Designing a minibinder for the chaperone IbpA

The target is the molecular chaperone IbpA (HSP20 family) from Thermoactinomycetaceae.

Target sequence: MLRPWLAKGPEDWVGEIFLQMQRLSQELEQNRIHGDFYQKDGMLIVMIEIPGLRERHEIDVRVEGQILIVRGTTGSTDSVEESAFVYEMLLPGKVEVSRMETHADPTDRMLTIRLPLM

Starting binder: SPSTFSAAFEEIIREGNRELILRFAPVAERVLKKYGIELVSLVLRGNHVKIYARRGGVKRTYDIDVRPEDYSEDSMERLVESLDLDAFVNQ

The two are predicted to dock like this:
């Protein structure tokens, strides 16, 4: 699959596409999704603060290779449109995906993912 | 829906971010190992990369903005080597 932002050569329109990607990246950072993790008692605990976090069943959490992928939509009851979000993290070690537990707390805007380390 | 085009564009960006993680992580790990530093994790949000590193029980994070010229392995290697790794080693 070709990635348009990896276009070869120093073309002006390639630079324009990259600038648009930079603006998108800045807008996503201003949406203030913050994540961190820690390890305790053989568990990896990932905590992600997501403004407009919804219920757990509306959130897709999966592991592909060594990458934790969290996807979903955010939204508020005000006039704000729904927004897609994605959070991708390289896992610090091998995990037992079949025992993954996820808890979403929309009030605190906190998604907690627990994965046993192998 | 109007999000159909937007969703396709976001998928292209998302696949590119995943590819960047997969290409960046081995290079970062190789460079950090030269200094006895372990790569613990890496998070990518847009063009911003956060590197979680550990040495001798001490943890540090490094924040990097990635530009198009940084997408080669040589450029990624130089980018990681430009981090203040000596300060980490000298703790």
């Amino acid at each position: 699959m070709l990635r348009p932002w990896l276009a070869k050569g120093p073309e002006d329109w390639v630079g324009e596409i990259f600038l648009q990607m930079q603006r998108l990246s800045q807008e996503l950072e201003q949406n203030r999704i913050h994540g961190d993790f820690y390890q305790k008692d053989g568990m990896l605990i990932v905590m992600i603060e997501i403004p407009g976090l919804r219920e757990r069943h509306e959130i897709d959490v999966r592991v592909e290779g060594q990458i934790l992928i969290v996807r979903g939509t955010t939204g508020s009851t005000d006039s704000v449109e729904e927004s897609a979000f994605v959070y991708e993290m390289l896992l610090p070690g091998k995990v037992e995906v079949s025992r993954m537990e996820t808890h979403a707390d929309p009030t605190d805007r906190m998604l907690t993912i627990r994965l046993p380390l192998m | 829906s109007p999000s159909t085009f937007s969703a396709a564009f976001e998928e292209i960006i998302r696949e590119g971010n995943r590819e960047l993680i997969l290409r960046f992580a081995p290079v970062a790990e190789r460079v950090l190992k030269k200094y006895g530093i372990e790569l613990v994790s890496l998070v990518l949000r847009g063009n911003h990369v956060k590197i979680y590193a550990r040495r001798g029980g001490v943890k540090r994070t490094y924040d990097i903005d990635v530009r198009p010229e940084d997408y080669s392995e040589d450029s990624m290697e130089r980018l990681v080597e430009s981090l203040d790794l000596d300060a980490f080693v000298n703790q």

Every structure and outcome here is a computer prediction, not a measurement.

Mutant 1. I'm curious: does swapping binder Leu22 to Tyr and Lys50 to Glu leave the target bound more firmly in the prediction? Result: No, about as firmly, so we keep the starting design as the running best. Leu22, in the second helix, rests against target Ile67, and so does Tyr. Position 50, in the second strand, has no lasting contact with either charge. The binder shifts, and its Leu44 gains a backbone hydrogen bond with target Glu88.

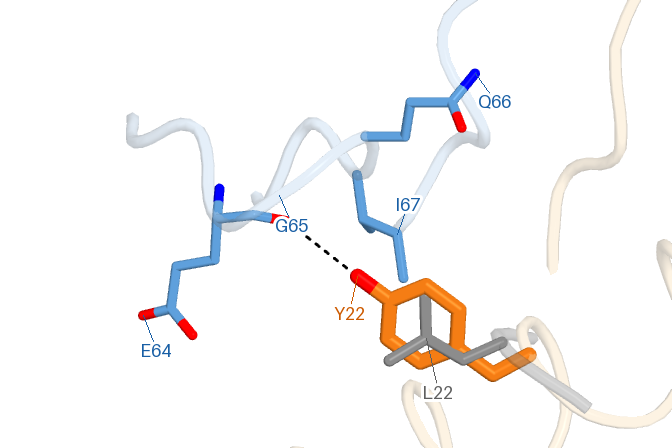
Binder Leu22 to Tyr near target Gln66 and Ile67, with the old side chain gray, the new one orange and target residues blue. Dashes in these pictures mark polar contacts in a single prediction; the text counts only contacts that most of the models share.

Mutant 2. If we change binder Phe9 to Tyr and Val43 to Ala, do we lose predicted affinity? Result: Yes, it falls. Phe9, in the first helix, only grazes target Leu24, while Val43, in the first strand, packs against target Tyr87 and Met89. The mutant has no reliable placement. Lost packing at 43 is a plausible cause, but this pair cannot separate the swaps.

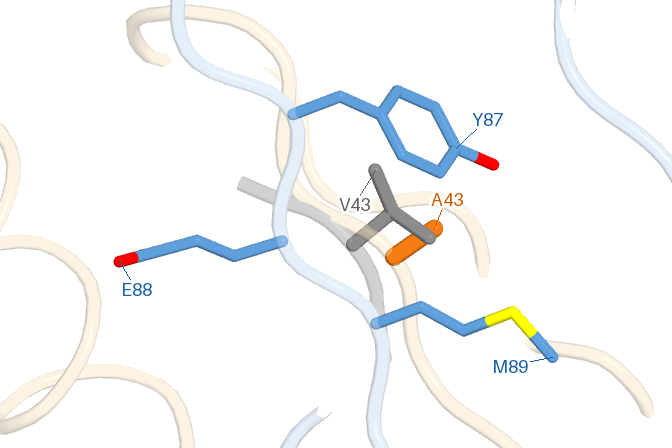
Binder Val43 to Ala, with target Tyr87, Glu88 and Met89.

Mutant 3. How does changing binder Ile21 to Val and Val43 to Thr affect predicted affinity? Result: It probably lowers it. Ile21, in the second helix, nestles against target Ile67, Glu88 and Leu90. Val is a carbon shorter, while Thr brings a hydroxyl to the greasy contact at 43. Either might explain why the model cannot settle on a complex.

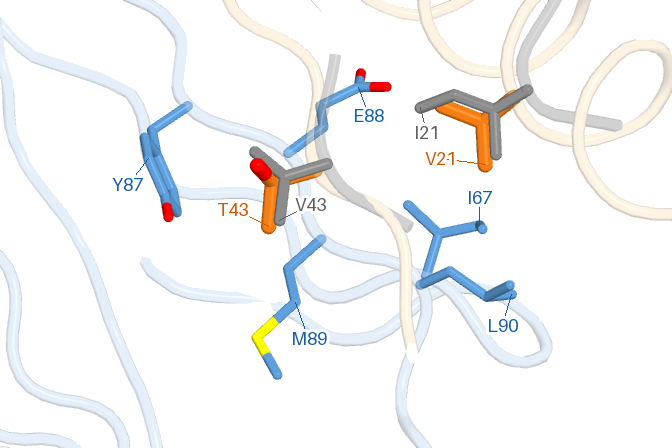
Binder Val43 to Thr and Ile21 to Val, with target Ile67, Tyr87, Met89 and Leu90.

Mutant 4. What do you think: is binder Leu22 to Tyr, alone, predicted to hold the target more firmly than the running best does? Result: No, about as firmly, and we set it aside. The ring takes over the contact with target Ile67, and the backbone bond from binder Leu44 to target Glu88 reappears. This site seems to accept either side chain.

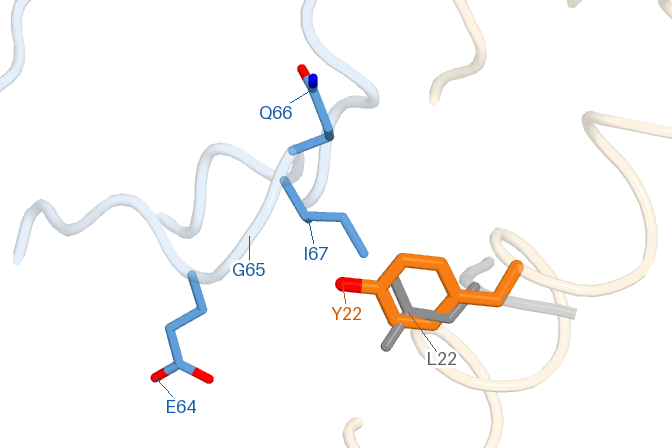
Binder Leu22 to Tyr, with target Glu64 through Ile67.

Mutant 5. If we swap only binder Val43 to Ala, do we lose predicted affinity? Result: Yes, it drops. Removing two methyl groups is enough to leave the binder's position uncertain. We can infer that Val's branched side chain supplies needed packing against target Tyr87 and Met89, which could also account for mutant 2.

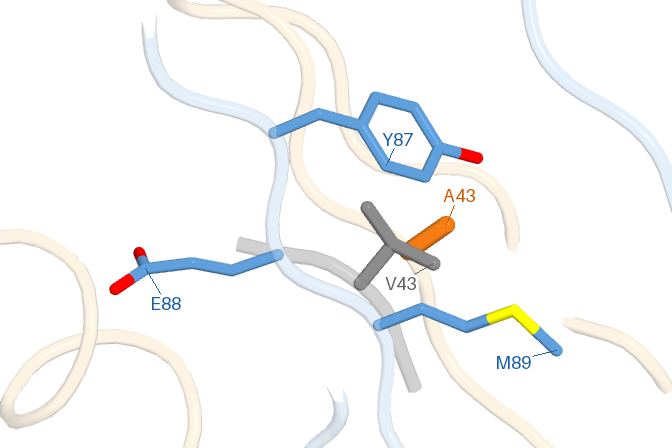
Binder Val43 to Ala beside target Tyr87 and Met89.

Mutant 6. How does binder Ser41 to Thr change predicted affinity? Result: It probably lowers it. Ser41, in the first strand, touches target Phe37 and hydrogen bonds to the backbone of target Leu90. Thr keeps the hydroxyl, yet no dependable complex emerges. Perhaps its extra methyl fits awkwardly here.

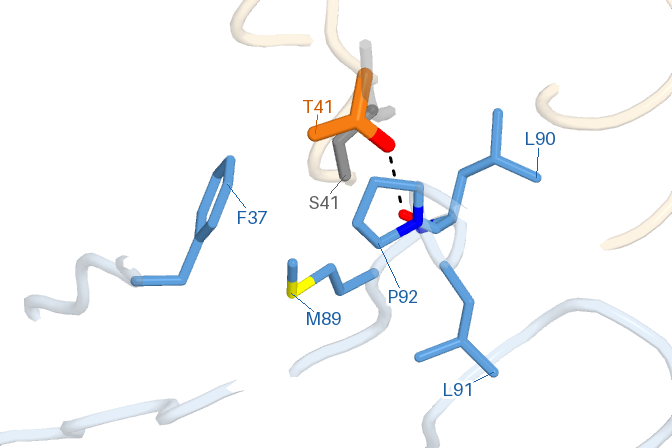
Binder Ser41 to Thr, with target Phe37 and Leu90.

Mutant 7. I'd welcome your view: do binder Glu10 to Arg, Glu15 to Gln and Ile21 to Leu give a firmer predicted hold? Result: No, a weaker one. In the first helix, Glu10 touches target Ala84 and Glu15 makes a backbone hydrogen bond with target Arg3. The swaps remove two negative charges and reshape the side chain facing target Ile67 and Leu90. With no trustworthy structure, we cannot apportion blame.

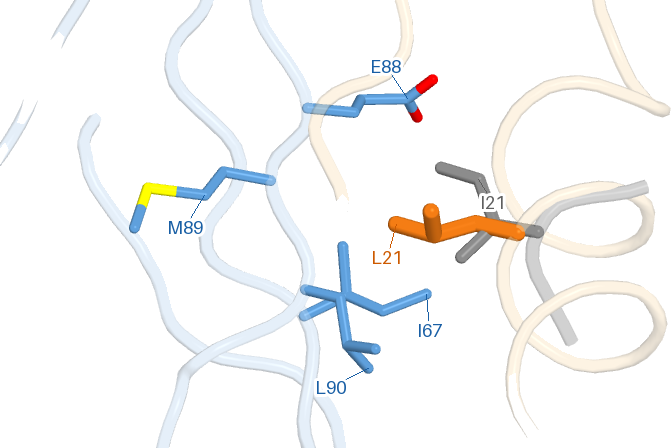
Binder Ile21 to Leu, laid onto the earlier design's pose, with target Ile67, Glu88 and Leu90.

Mutant 8. If we change binder Arg14 to Leu and Ser41 to Gln, do we lose predicted affinity? Result: Yes, it falls. Arg14, in the first helix, leans on target Val86 close to target Arg71, so Leu should remove a repulsion. Gln, however, is much longer than Ser and may not fit by target Phe37 and Leu90. The model places this mutant without confidence, and either swap could be responsible.

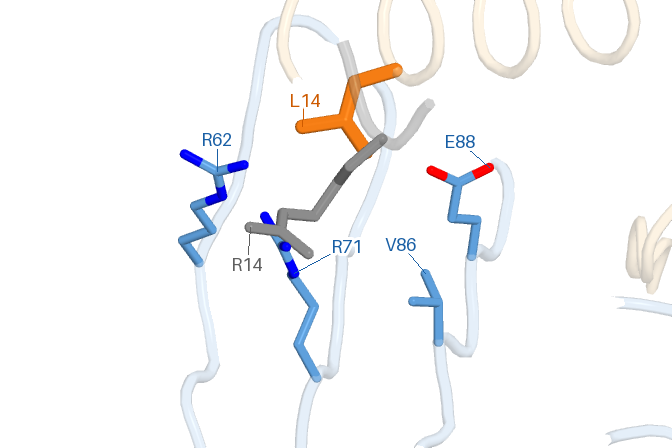
Binder Arg14 to Leu, with target Arg71 and Val86.

Mutant 9. How do binder Glu19 to Ala, Arg67 to Pro and Ser72 to His change predicted affinity? Result: They probably leave it about unchanged, and are not kept. Position 19, in the second helix, lets go of target Arg3, and loop position 67 stops brushing target Phe18. Loop position 72 has no regular partner before or after. The lost contacts look dispensable, though a new one between binder Arg18 and target Ile69 may compensate.

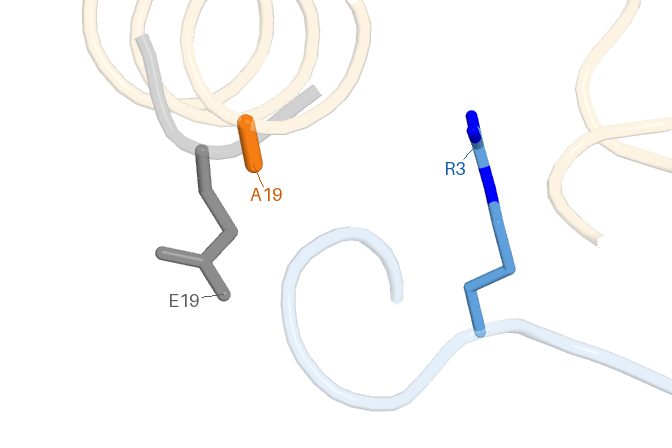
Binder Glu19 to Ala, with target Arg3.

Mutant 10. I wonder whether binder Val40 to Leu and Lys59 to Arg leave the target bound more firmly in the model. Result: Yes, far more firmly, and this becomes the running best. Leu40, in the first strand, meets target Phe37 as Val did. Lys59, in the third strand, had no steady partner, but Arg forms a salt bridge with target Asp36 and hydrogen bonds to the Phe37 backbone. Its broad guanidinium group can serve both, an attractive explanation, though Leu40 and a shift in the binder's position may contribute.

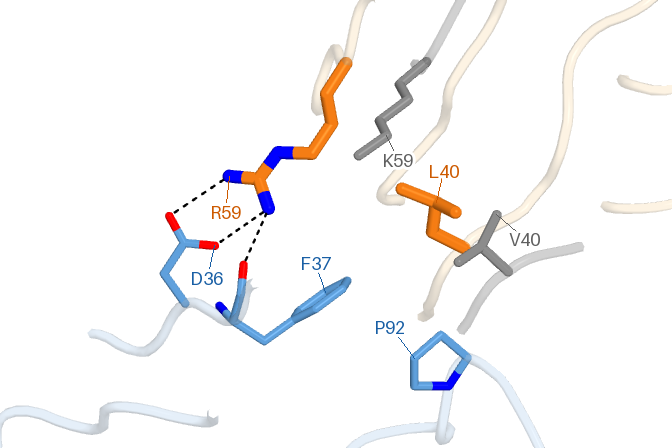
Binder Val40 to Leu and Lys59 to Arg, with target Asp36 and Phe37.

Mutant 11. If we change binder Glu19 to Gln, Arg45 to Lys and Arg59 to His, do we lose predicted affinity? Result: Yes, a great deal, and no convincing complex remains. Glu19 is by now out of regular contact. Arg45, in the first strand, lies against target Gln30, Ile33 and Tyr87 and bonds to the Ile33 backbone, which Lys may not reproduce. His59, short and mostly uncharged, is unlikely to maintain the bridge to target Asp36.

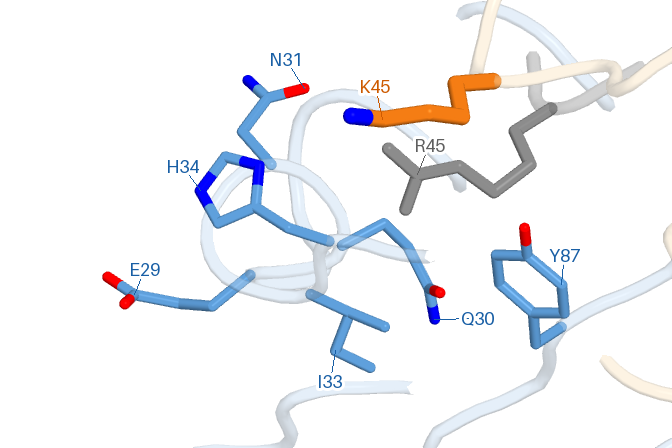
Binder Arg45 to Lys, with target Gln30, Ile33 and Tyr87.

Mutant 12. How do binder Ser41 to Gln, Leu42 to Thr and Gly46 to Ala change predicted affinity? Result: They probably lower it sharply, leaving the placement unresolved. Leu42 pairs its backbone with target Leu90 and packs against it, while loop residue Gly46 just skims target Gln26. Thr offers less nonpolar surface, Ala restricts the loop, and Gln may crowd position 41. Any of these could unsettle the first strand.

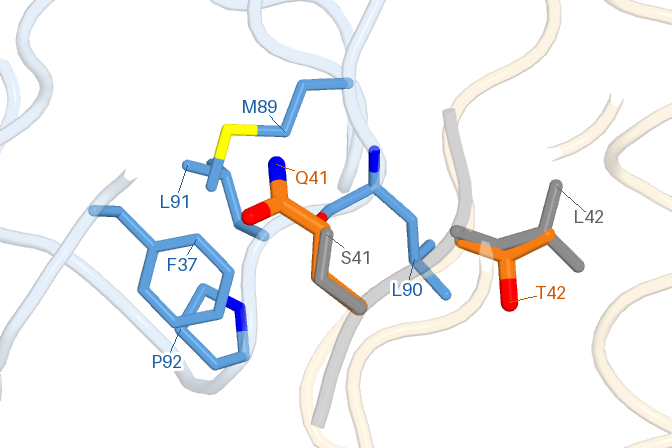
Binder Ser41 to Gln and Leu42 to Thr, laid onto the earlier design's pose, with target Phe37 and Leu90.

Mutant 13. What is your guess: do binder Pro2 to Phe, Arg45 to Met and Asn47 to Arg tighten predicted binding? Result: No, they loosen it. Met45 keeps target Tyr87 but gives up Gln30 and Ile33, and its side chain cannot replace Arg's hydrogen bond. Loop residues Phe2 and Arg47 make only glancing contacts. Losing the polar group at 45 may outweigh a new salt bridge from binder Glu10 to target Arg71.

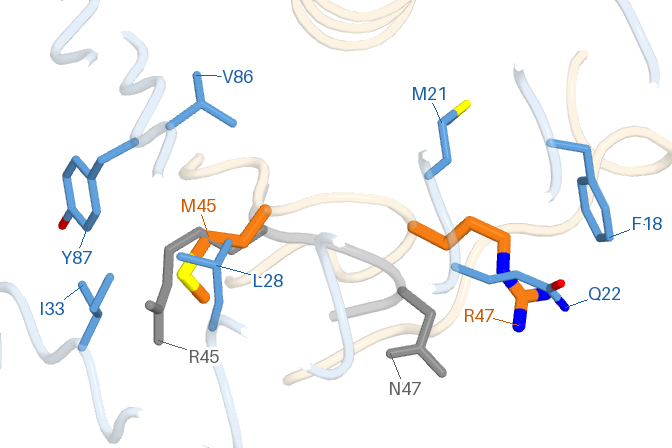
Binder Arg45 to Met and Asn47 to Arg, with target Gln22, Ile33 and Tyr87.

Mutant 14. If we swap binder Arg59 to Glu, do we lose predicted affinity? Result: Yes, it falls. The links to target Asp36 and Phe37 vanish, and binder Leu40 also leaves Phe37. New contacts from binder Ile13 to target Gln20 and Leu24 do not make up for it. This single swap supports a role for Arg59, since Glu should repel Asp36 and cannot donate the backbone hydrogen bond.

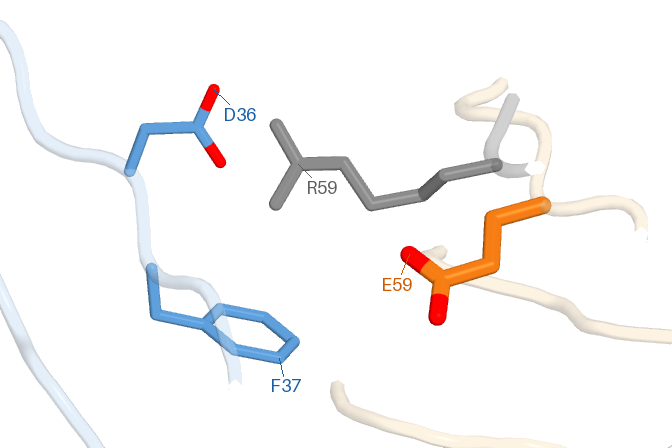
Binder Arg59 to Glu, with target Asp36 and Phe37.

Mutant 15. How does binder Arg45 to Glu change predicted affinity? Result: It probably raises it, giving a new running best. Arg lay along target Gln30, Ile33 and Tyr87. Glu instead forms a salt bridge with target Arg32, touches His34, and hydrogen bonds to Tyr87 and the Gly35 backbone. As the binder shifts, its Asn47 and His48 bond to target Ser25 and Glu29, while its Leu40 leaves Phe37. A shorter polar side chain seems to suit this target loop.

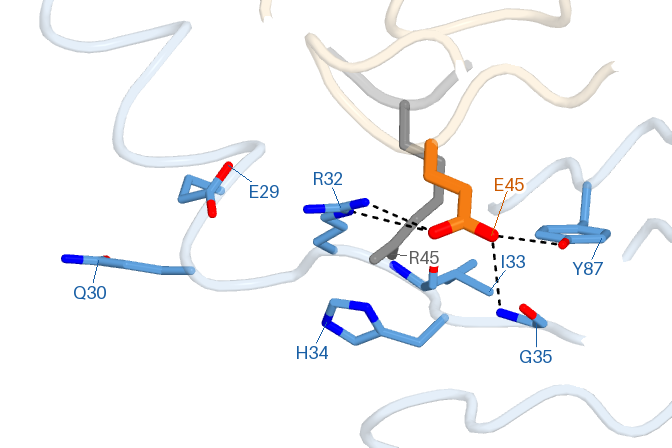
Binder Arg45 to Glu, with target Arg32, His34, Gly35 and Tyr87.

Mutant 16. I'd value your insight: do binder Ser41 to Thr, Lys50 to Glu and Tyr52 to Phe strengthen the predicted hold? Result: No, they weaken it. Thr41 retains Ser's contacts, so simple crowding is not evident. In the second strand, Lys50 and Tyr52 both lose hydrogen bonds to the backbone of target Gly35, although Phe52 still touches target Phe37. Binder Glu45 also loses its bridge to target Arg32. These polar losses may outweigh relieving the repulsion between Lys50 and Arg32.

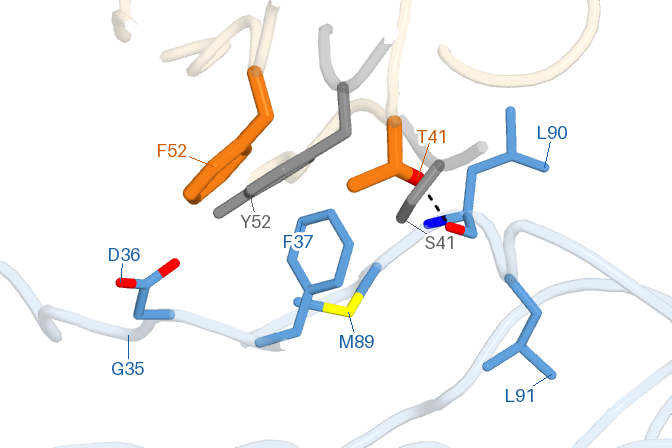
Binder Ser41 to Thr and Tyr52 to Phe, with target Gly35, Phe37 and Leu90.

Mutant 17. If we change binder Arg18 to Ala, Leu22 to Tyr and Glu45 to Gln, do we lose predicted affinity? Result: No, we gain it, and all three swaps join the running best. Ala18, in the second helix, gives up salt bridges to target Glu64 and Glu88 but escapes repulsion from Arg71 and keeps a backbone bond to Glu88. Tyr22 still packs against target Ile67 and adds a hydrogen bond to the Gln66 backbone. Gln45 trades the Arg32 bridge for packing and a backbone bond with target Ile33, while staying on Tyr87. Binder Leu44 pairs with target Glu88. Better backbone pairing may repay the lost bridges, but no single swap can claim the gain.

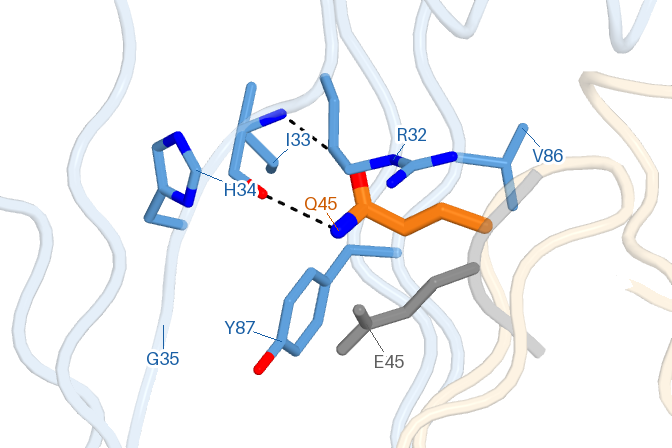
Binder Glu45 to Gln, with target Arg32, Ile33 and Tyr87.

Mutant 18. How do binder Ile13 to Arg, Ala25 to Asn and Gln45 to Gly change predicted affinity? Result: They probably cut it steeply, and the model finds no credible arrangement. Ile13, in the first helix, sits against target Leu24 and Leu28, an unwelcoming place for a charge. Ala25, in the second, scarcely reaches target Leu90. Gly45 removes the side chain facing target Ile33 and Tyr87. Positions 13 and 45 are the likelier culprits.

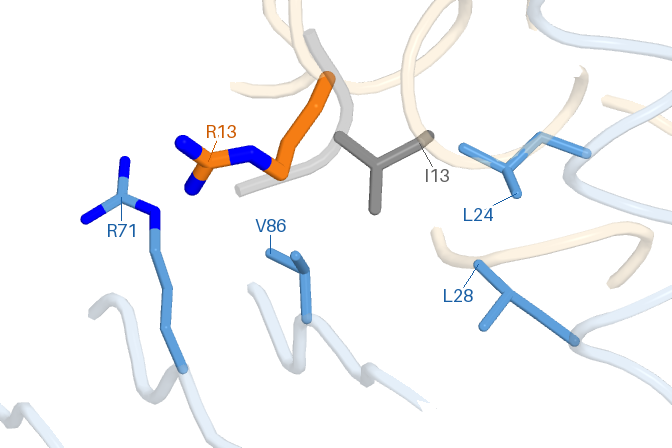
Binder Ile13 to Arg, laid onto the earlier design's pose, with target Leu24 and Leu28.

Mutant 19. I'm curious whether binder His48 to Val leaves the target bound more firmly in the prediction. Result: No, far less firmly. His48, in the second strand, packs against target Arg32, whereas Val holds on to nothing. The binder moves, and its Leu44 and Gln45 lose their packing against target Glu88 and Tyr87. The flat ring may brace the neighbouring strand through its contact with Arg32.

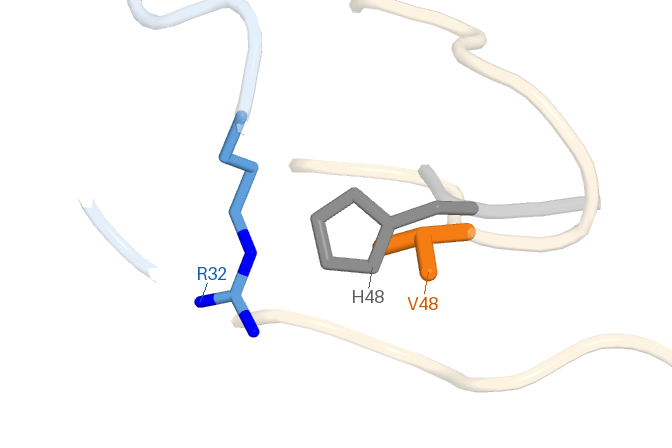
Binder His48 to Val, with target Arg32.

The best design overall is mutant 17, predicted to bind far better than the start. It carries Arg18 to Ala, Leu22 to Tyr, Val40 to Leu, Arg45 to Gln and Lys59 to Arg.

Final binder: SPSTFSAAFEEIIREGNAELIYRFAPVAERVLKKYGIELLSLVLQGNHVKIYARRGGVRRTYDIDVRPEDYSEDSMERLVESLDLDAFVNQ

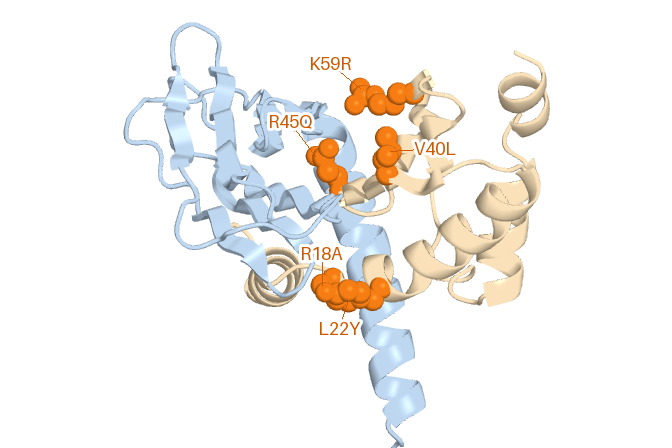
The final complex, with the target pale blue, the binder pale orange and side chains that differ from the start as orange spheres.

What does this target want? The predictions favor a binder strand that pairs with target Glu88 and Leu90 through positions 42 and 44, with small Ser at 41 and nonpolar Val at 43 against target Tyr87 and Met89. Around it, they favor Gln or Glu at 45, His at 48 against target Arg32, and Arg at 59 for target Asp36. Single swaps support the choices at 41, 43, 48 and 59, and Glu at 45.

With less direct evidence, they favor Tyr52 bonding to target Gly35, and nonpolar residues at 13, facing target Leu24 and Leu28, and at 21, facing Ile67 and Leu90. Position 22 accepts Leu or Tyr. The predictions argue against enlarging 41, shrinking 43, replacing the ring at 48 with Val, or putting an acid at 59.